Target, a DUF7662 domain-containing protein from Caulobacterales: MSKYDPLSGHLRRQRQDELELTFVEIERILGAMLPKSAALPQWWSNVTDPKTTHVQRKAWRDAGYDAFLLTGKDRVRFRRTVSSRPLSLKL

Starting binder, an 81-residue minibinder: SNYEIYLELEGLAEGEEDLKRMSARAVARILDPLWERAIKRPDEEGERLLQEILDHVDQDNYRMAFRVLDELERHLNRRDN

Structure prediction before any mutation:
Amino acid sequence: MSKYDPLSGHLRRQRQDELELTFVEIERILGAMLPKSAALPQWWSNVTDPKTTHVQRKAWRDAGYDAFLLTGKDRVRFRRTVSSRPLSLKL
Amino acid sequence: SNYEIYLELEGLAEGEEDLKRMSARAVARILDPLWERAIKRPDEEGERLLQEILDHVDQDNYRMAFRVLDELERHLNRRDN
């Protein structure tokens, strides 16, 4: 159970393929402050080695979204990926 | 070196909070091109070093953040050569 589960739940309920949330809106969803490093685009990175799993990235990745920091605006764009499907492509 | 950039900021800053602000901006600027290089050929050591930098930023340990930026750059240079 991750402290970022509320964000994952929020994103799973979205019908939009693309949405933006401010840091304040995200913190309200989480019930907690974002860390200082969340101001860096790399914190929201969609490239992750599964062996070095970062729990915050799993929150939007497991909900089927890529995240993109809108630099200088304290806003994050979430875009649904085609890979929101199950992992059936391994076949 | 990126650590030398931190030392310059330490000399210019007007107090600790000013040093933190300047350091955070500098880390963001330096990390952008290193991140672009890292994602072209992802590897475990590169990802570990990137996460180390983020952890140091969270702890306001910018002296170490700049040292790890140097380590990441050396790693990427060896990898790319």

The site is a largely helical patch of the target, met by the binder's second and third helices. From helix 2, Leu31 and Trp35 rest on target Gln42, and Ile39 on Val47. From helix 3, Leu54 lies against target Ser37, Leu40 and Trp43, while Asp58 hydrogen-bonds to Ser37. Salt bridges join binder Glu44, Glu47 and Asp60 to target Lys51, Arg57 and Lys36, respectively.

All structures and binding effects here are computed, and none is an experimental finding. Each variant is compared with the baseline, the best design so far.

D58W comes out far behind in the prediction. The binder's Asp58 hydrogen-bonds to both the backbone and the side chain of target Ser37, and with tryptophan the model cannot settle on a binding mode. A bulky indole is probably a poor substitute for a small acceptor of hydrogen bonds.

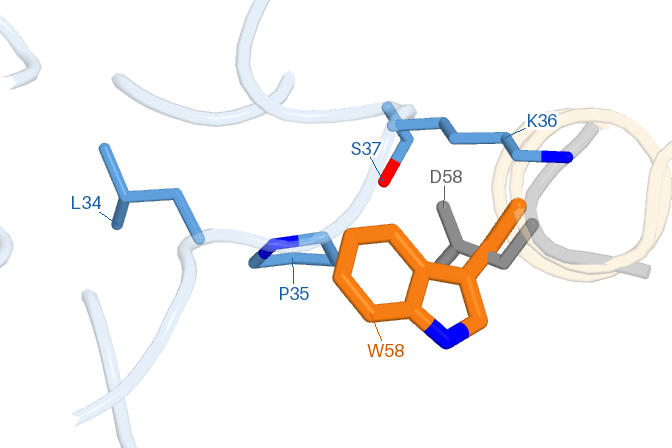
D58W, overlaid on the baseline pose near target Pro35, Lys36 and Ser37, with the old side chain gray, the new one orange and target residues blue. The close-ups each come from a single predicted structure, whose polar contacts are dashed; a bond that most other predictions lack is treated as absent in the text.

With D58E, the prediction falls far behind, and the binder has no reliable placement. Glutamate keeps the charge but adds a methylene group, which suggests that the bonds to target Ser37 depend on exactly where the carboxylate sits.

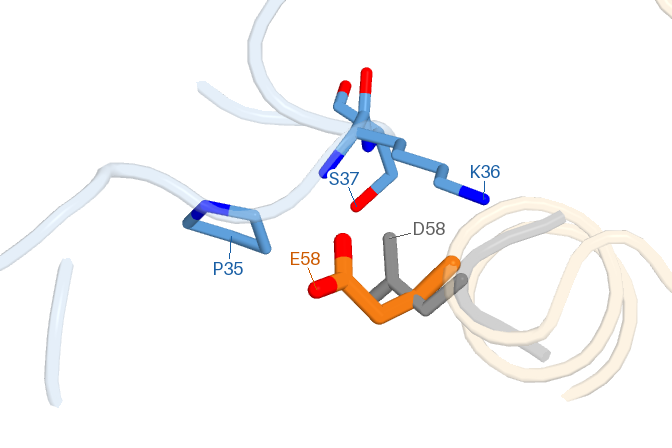
D58E, overlaid on the baseline pose beside target Pro35, Lys36 and Ser37.

P42L comes out behind in the prediction. Binder Pro42, in the loop between helices 2 and 3, only grazes target Val47, yet leucine leaves the docking uncertain. So light a contact explains little, and proline's rigidity may matter more by shaping the loop.

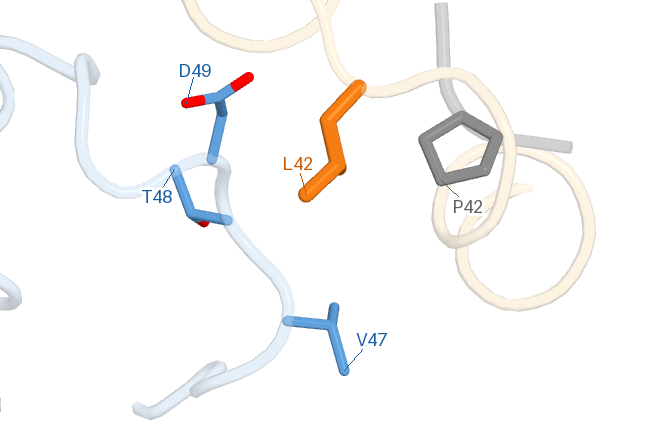
P42L near target Val47, Thr48 and Asp49.

The prediction puts E47L behind the baseline. Glu47, on binder helix 3, pairs with target Arg57, a salt bridge that leucine cannot make. No dependable complex emerges, possibly because a hydrophobic group is ill suited to these polar surroundings.

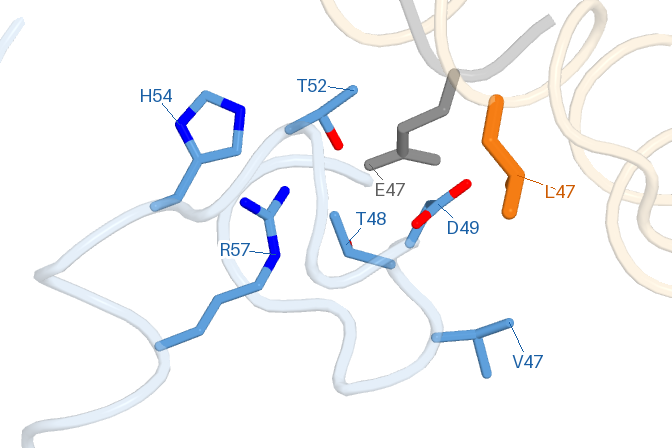
E47L with target Thr52, His54 and Arg57.

L54Y lands behind in the prediction. Binder Leu54 fits against target Ser37, Leu40 and Trp43, whereas the tyrosine variant cannot be positioned with confidence. This spot may suit a compact, branched side chain better than a long ring with a polar tip.

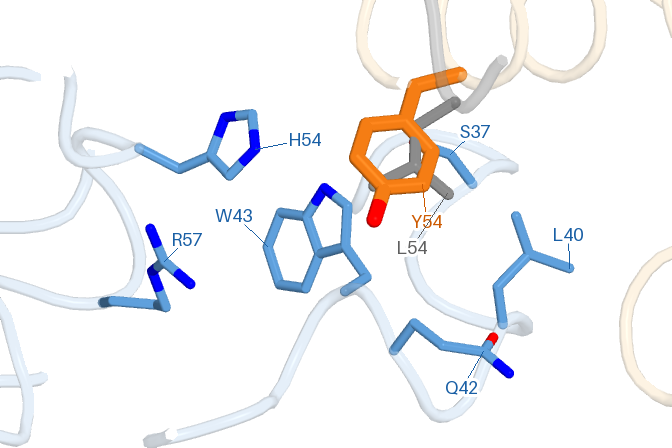
L54Y among target Ser37, Leu40 and Trp43.

For E47Y, the predicted result is behind the baseline, with the binding mode unresolved. Tyrosine can in principle stack against arginine, but like leucine it lacks the negative charge that pairs with target Arg57. The starting design therefore seems to want an acid here.

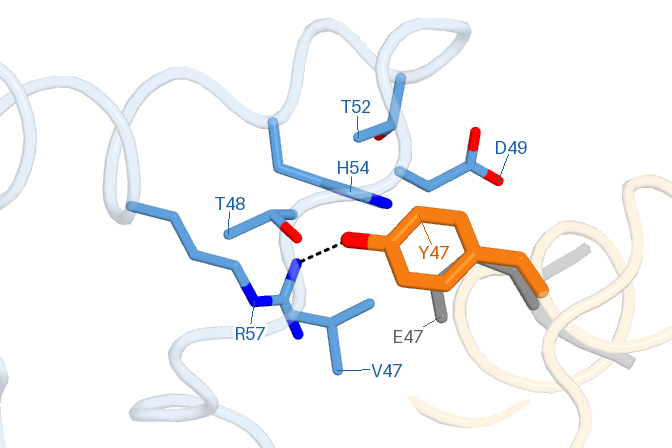
E47Y near target Thr52, His54 and Arg57.

E52Q comes out ahead in the prediction and is carried into the baseline. Neither glutamate nor glutamine at this helix 3 position stays in touch with the target, so contacts do not explain the gain. Removing a charge from an acid-rich helix might help indirectly.

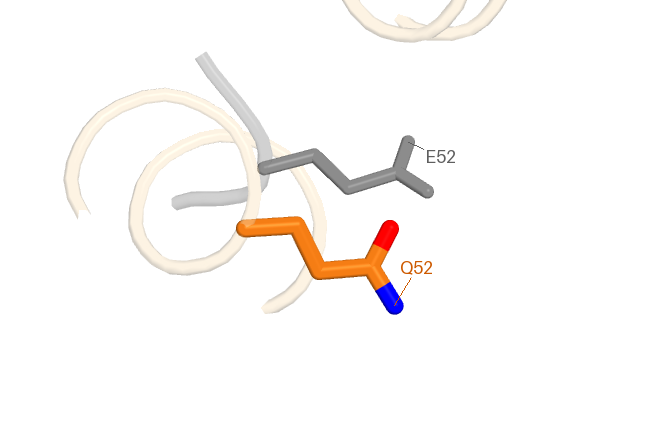
E52Q, with no target residue close enough to show.

A24F moves far ahead in the prediction and joins E52Q in the baseline. Ala24, on binder helix 2, makes no lasting contact, while phenylalanine reaches target Lys36 and Leu40. The ring plausibly covers nonpolar surface, including the hydrocarbon stem of the lysine, outweighing the loss of binder Trp35's contact with target Ser45.

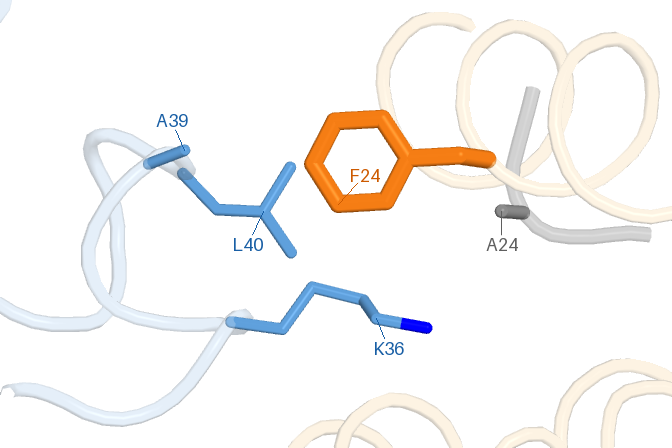
A24F beside target Lys36, Ala39 and Leu40.

G46S comes out level in the prediction and is not kept. This position on binder helix 3 stays clear of the target with either residue. Nearby, binder Glu44 shifts its packing from target Lys51 to Asp49, and Glu47 leaves target Thr52, with no evident net effect.

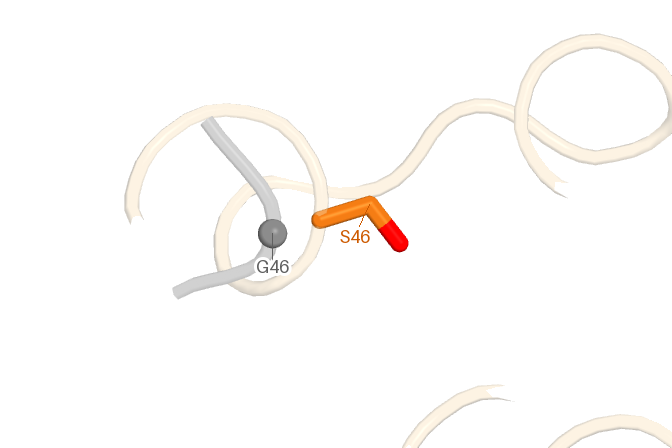
G46S, with no target residue within drawing range.

The prediction is essentially unchanged by R25K, so the baseline stands. One positive side chain replaces another on helix 2, and neither engages the target. Binder Glu44 stops packing on target Lys51, and Asp58 loses a hydrogen bond to the backbone of target Lys36, but its bonds to Ser37 remain.

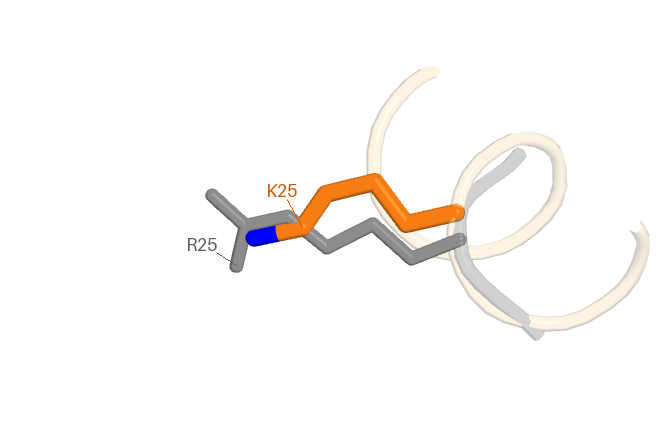
R25K, with no target residue nearby to draw.

D60S draws even with the baseline in the prediction and is set aside. Asp60, in the binder loop after helix 3, forms a salt bridge with target Lys36, while serine makes no persistent contact. Exposed ion pairs often contribute little because water competes for both partners, which may be the case here.

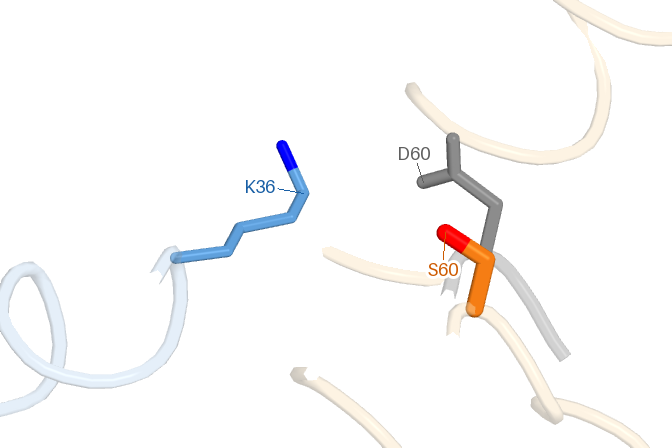
D60S near target Lys36.

With K20V, the prediction stays about level and the baseline holds. Binder Lys20, on helix 2, has no regular partner on the target, and valine merely brushes Lys36, apparently too lightly to matter. Binder Glu44 again loses its packing on target Lys51.

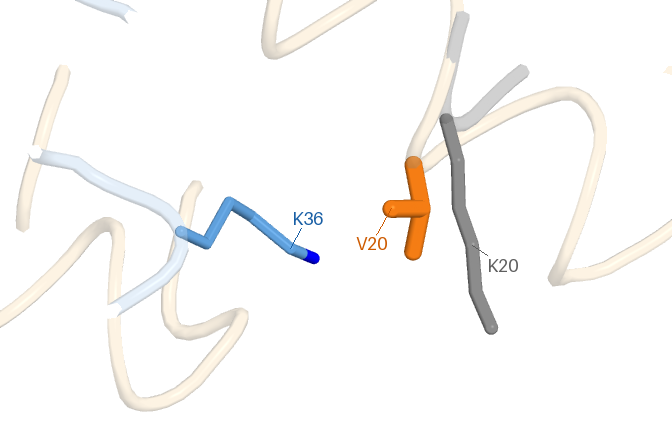
K20V near target Lys36.

D32S makes little difference to the prediction and is not adopted. In the current baseline, Asp32 on helix 2 hydrogen-bonds to target Gln42, which serine only skims. That bond looks dispensable, as does the packing of binder Glu44 on target Lys51, which also disappears.

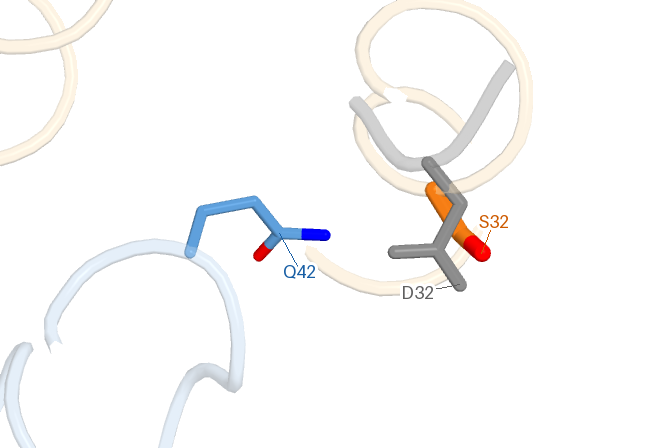
D32S beside target Gln42.

L31S falls far behind in the prediction. Leu31, on binder helix 2, lies against target Gln42, but serine appears too short to keep hold of the target, and the neighbouring Asp32 loses its hydrogen bond to Gln42. New contacts, from binder Leu54 to target Gln42 and binder Tyr62 to target Lys36, do not compensate.

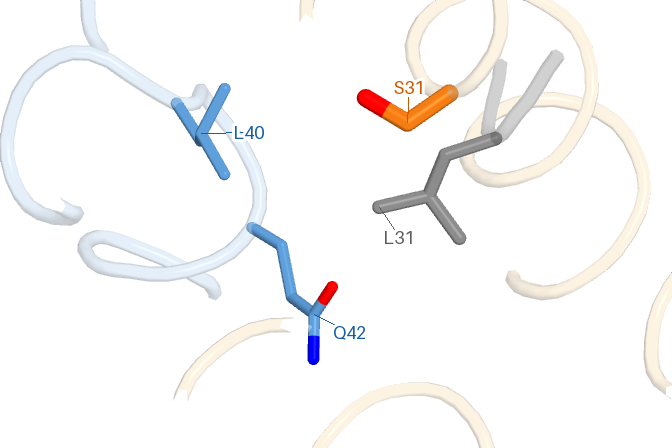
L31S with target Leu40 and Gln42.

The prediction places D58F far behind. In this baseline, binder Asp58 bonds to the backbone of target Lys36 and Ser37 and to the Ser37 side chain. Phenylalanine can make none of these hydrogen bonds, and no convincing complex results. Together with the tryptophan and glutamate variants, this points to a need for both aspartate's chemistry and its short reach.

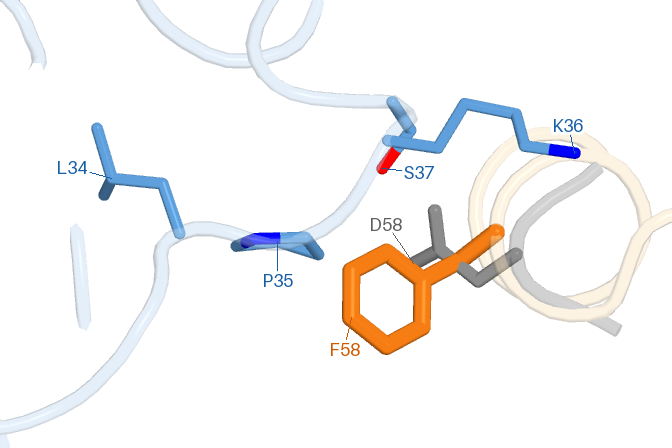
D58F, overlaid on the baseline pose near target Pro35, Lys36 and Ser37.

L31N comes out ahead in the prediction and becomes the baseline. Where leucine only leans on target Gln42, asparagine hydrogen-bonds to it and also packs against target Leu40. Asparagine is close to leucine in size, so it probably fills space that serine leaves empty while adding a polar partner.

The surrounding contacts shift as well. Binder Asp32 and Trp35 settle on target Pro41, and the backbone of binder Leu50 bonds to Gln42. In exchange, binder Phe24 leaves target Leu40, Asp32 gives up its bond to Gln42, and Glu47 leaves target Thr52. The predicted gain may reflect this whole rearrangement.

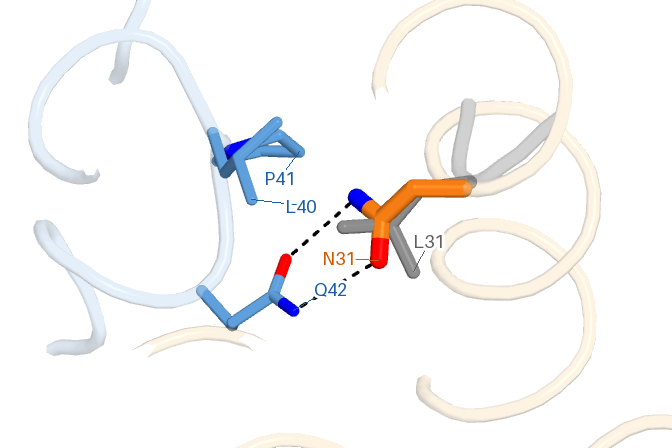
L31N with target Leu40, Pro41 and Gln42, the old binder overlaid on the new pose.

The best design overall carries A24F+L31N+E52Q. It comes out far ahead of the start in the prediction, with a confidently modelled interface.

Final binder: SNYEIYLELEGLAEGEEDLKRMSFRAVARINDPLWERAIKRPDEEGERLLQQILDHVDQDNYRMAFRVLDELERHLNRRDN

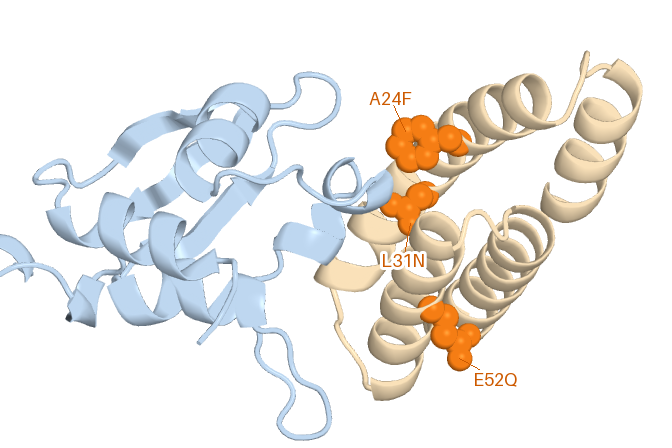
The whole final complex, with the target pale blue, the binder pale orange and the side chains that differ from the start as orange spheres.

Against this target, the predictions favor a binder that closely fits the stretch from Lys36 to Trp43. They call for aspartate at binder position 58 to bond with target Ser37, and leucine rather than tyrosine at 54 to lie against Ser37, Leu40, Gln42 and Trp43. At 24 they prefer phenylalanine, whose ring covers target Lys36. At 31 they want enough length to reach target Gln42, with asparagine's amide doing best.

Away from this core, the predictions favor glutamine at binder position 52, for reasons the contacts leave open. They also support keeping binder Pro42 and Glu47, although the salt bridge from Glu47 to target Arg57 is not among the final design's contacts. The replacements tried at 20, 25, 32, 46 and 60 are tolerated but bring no predicted benefit. The changes to avoid are a longer or aromatic side chain at 58, tyrosine at 54, serine at 31, leucine at 42, and leucine or tyrosine at 47.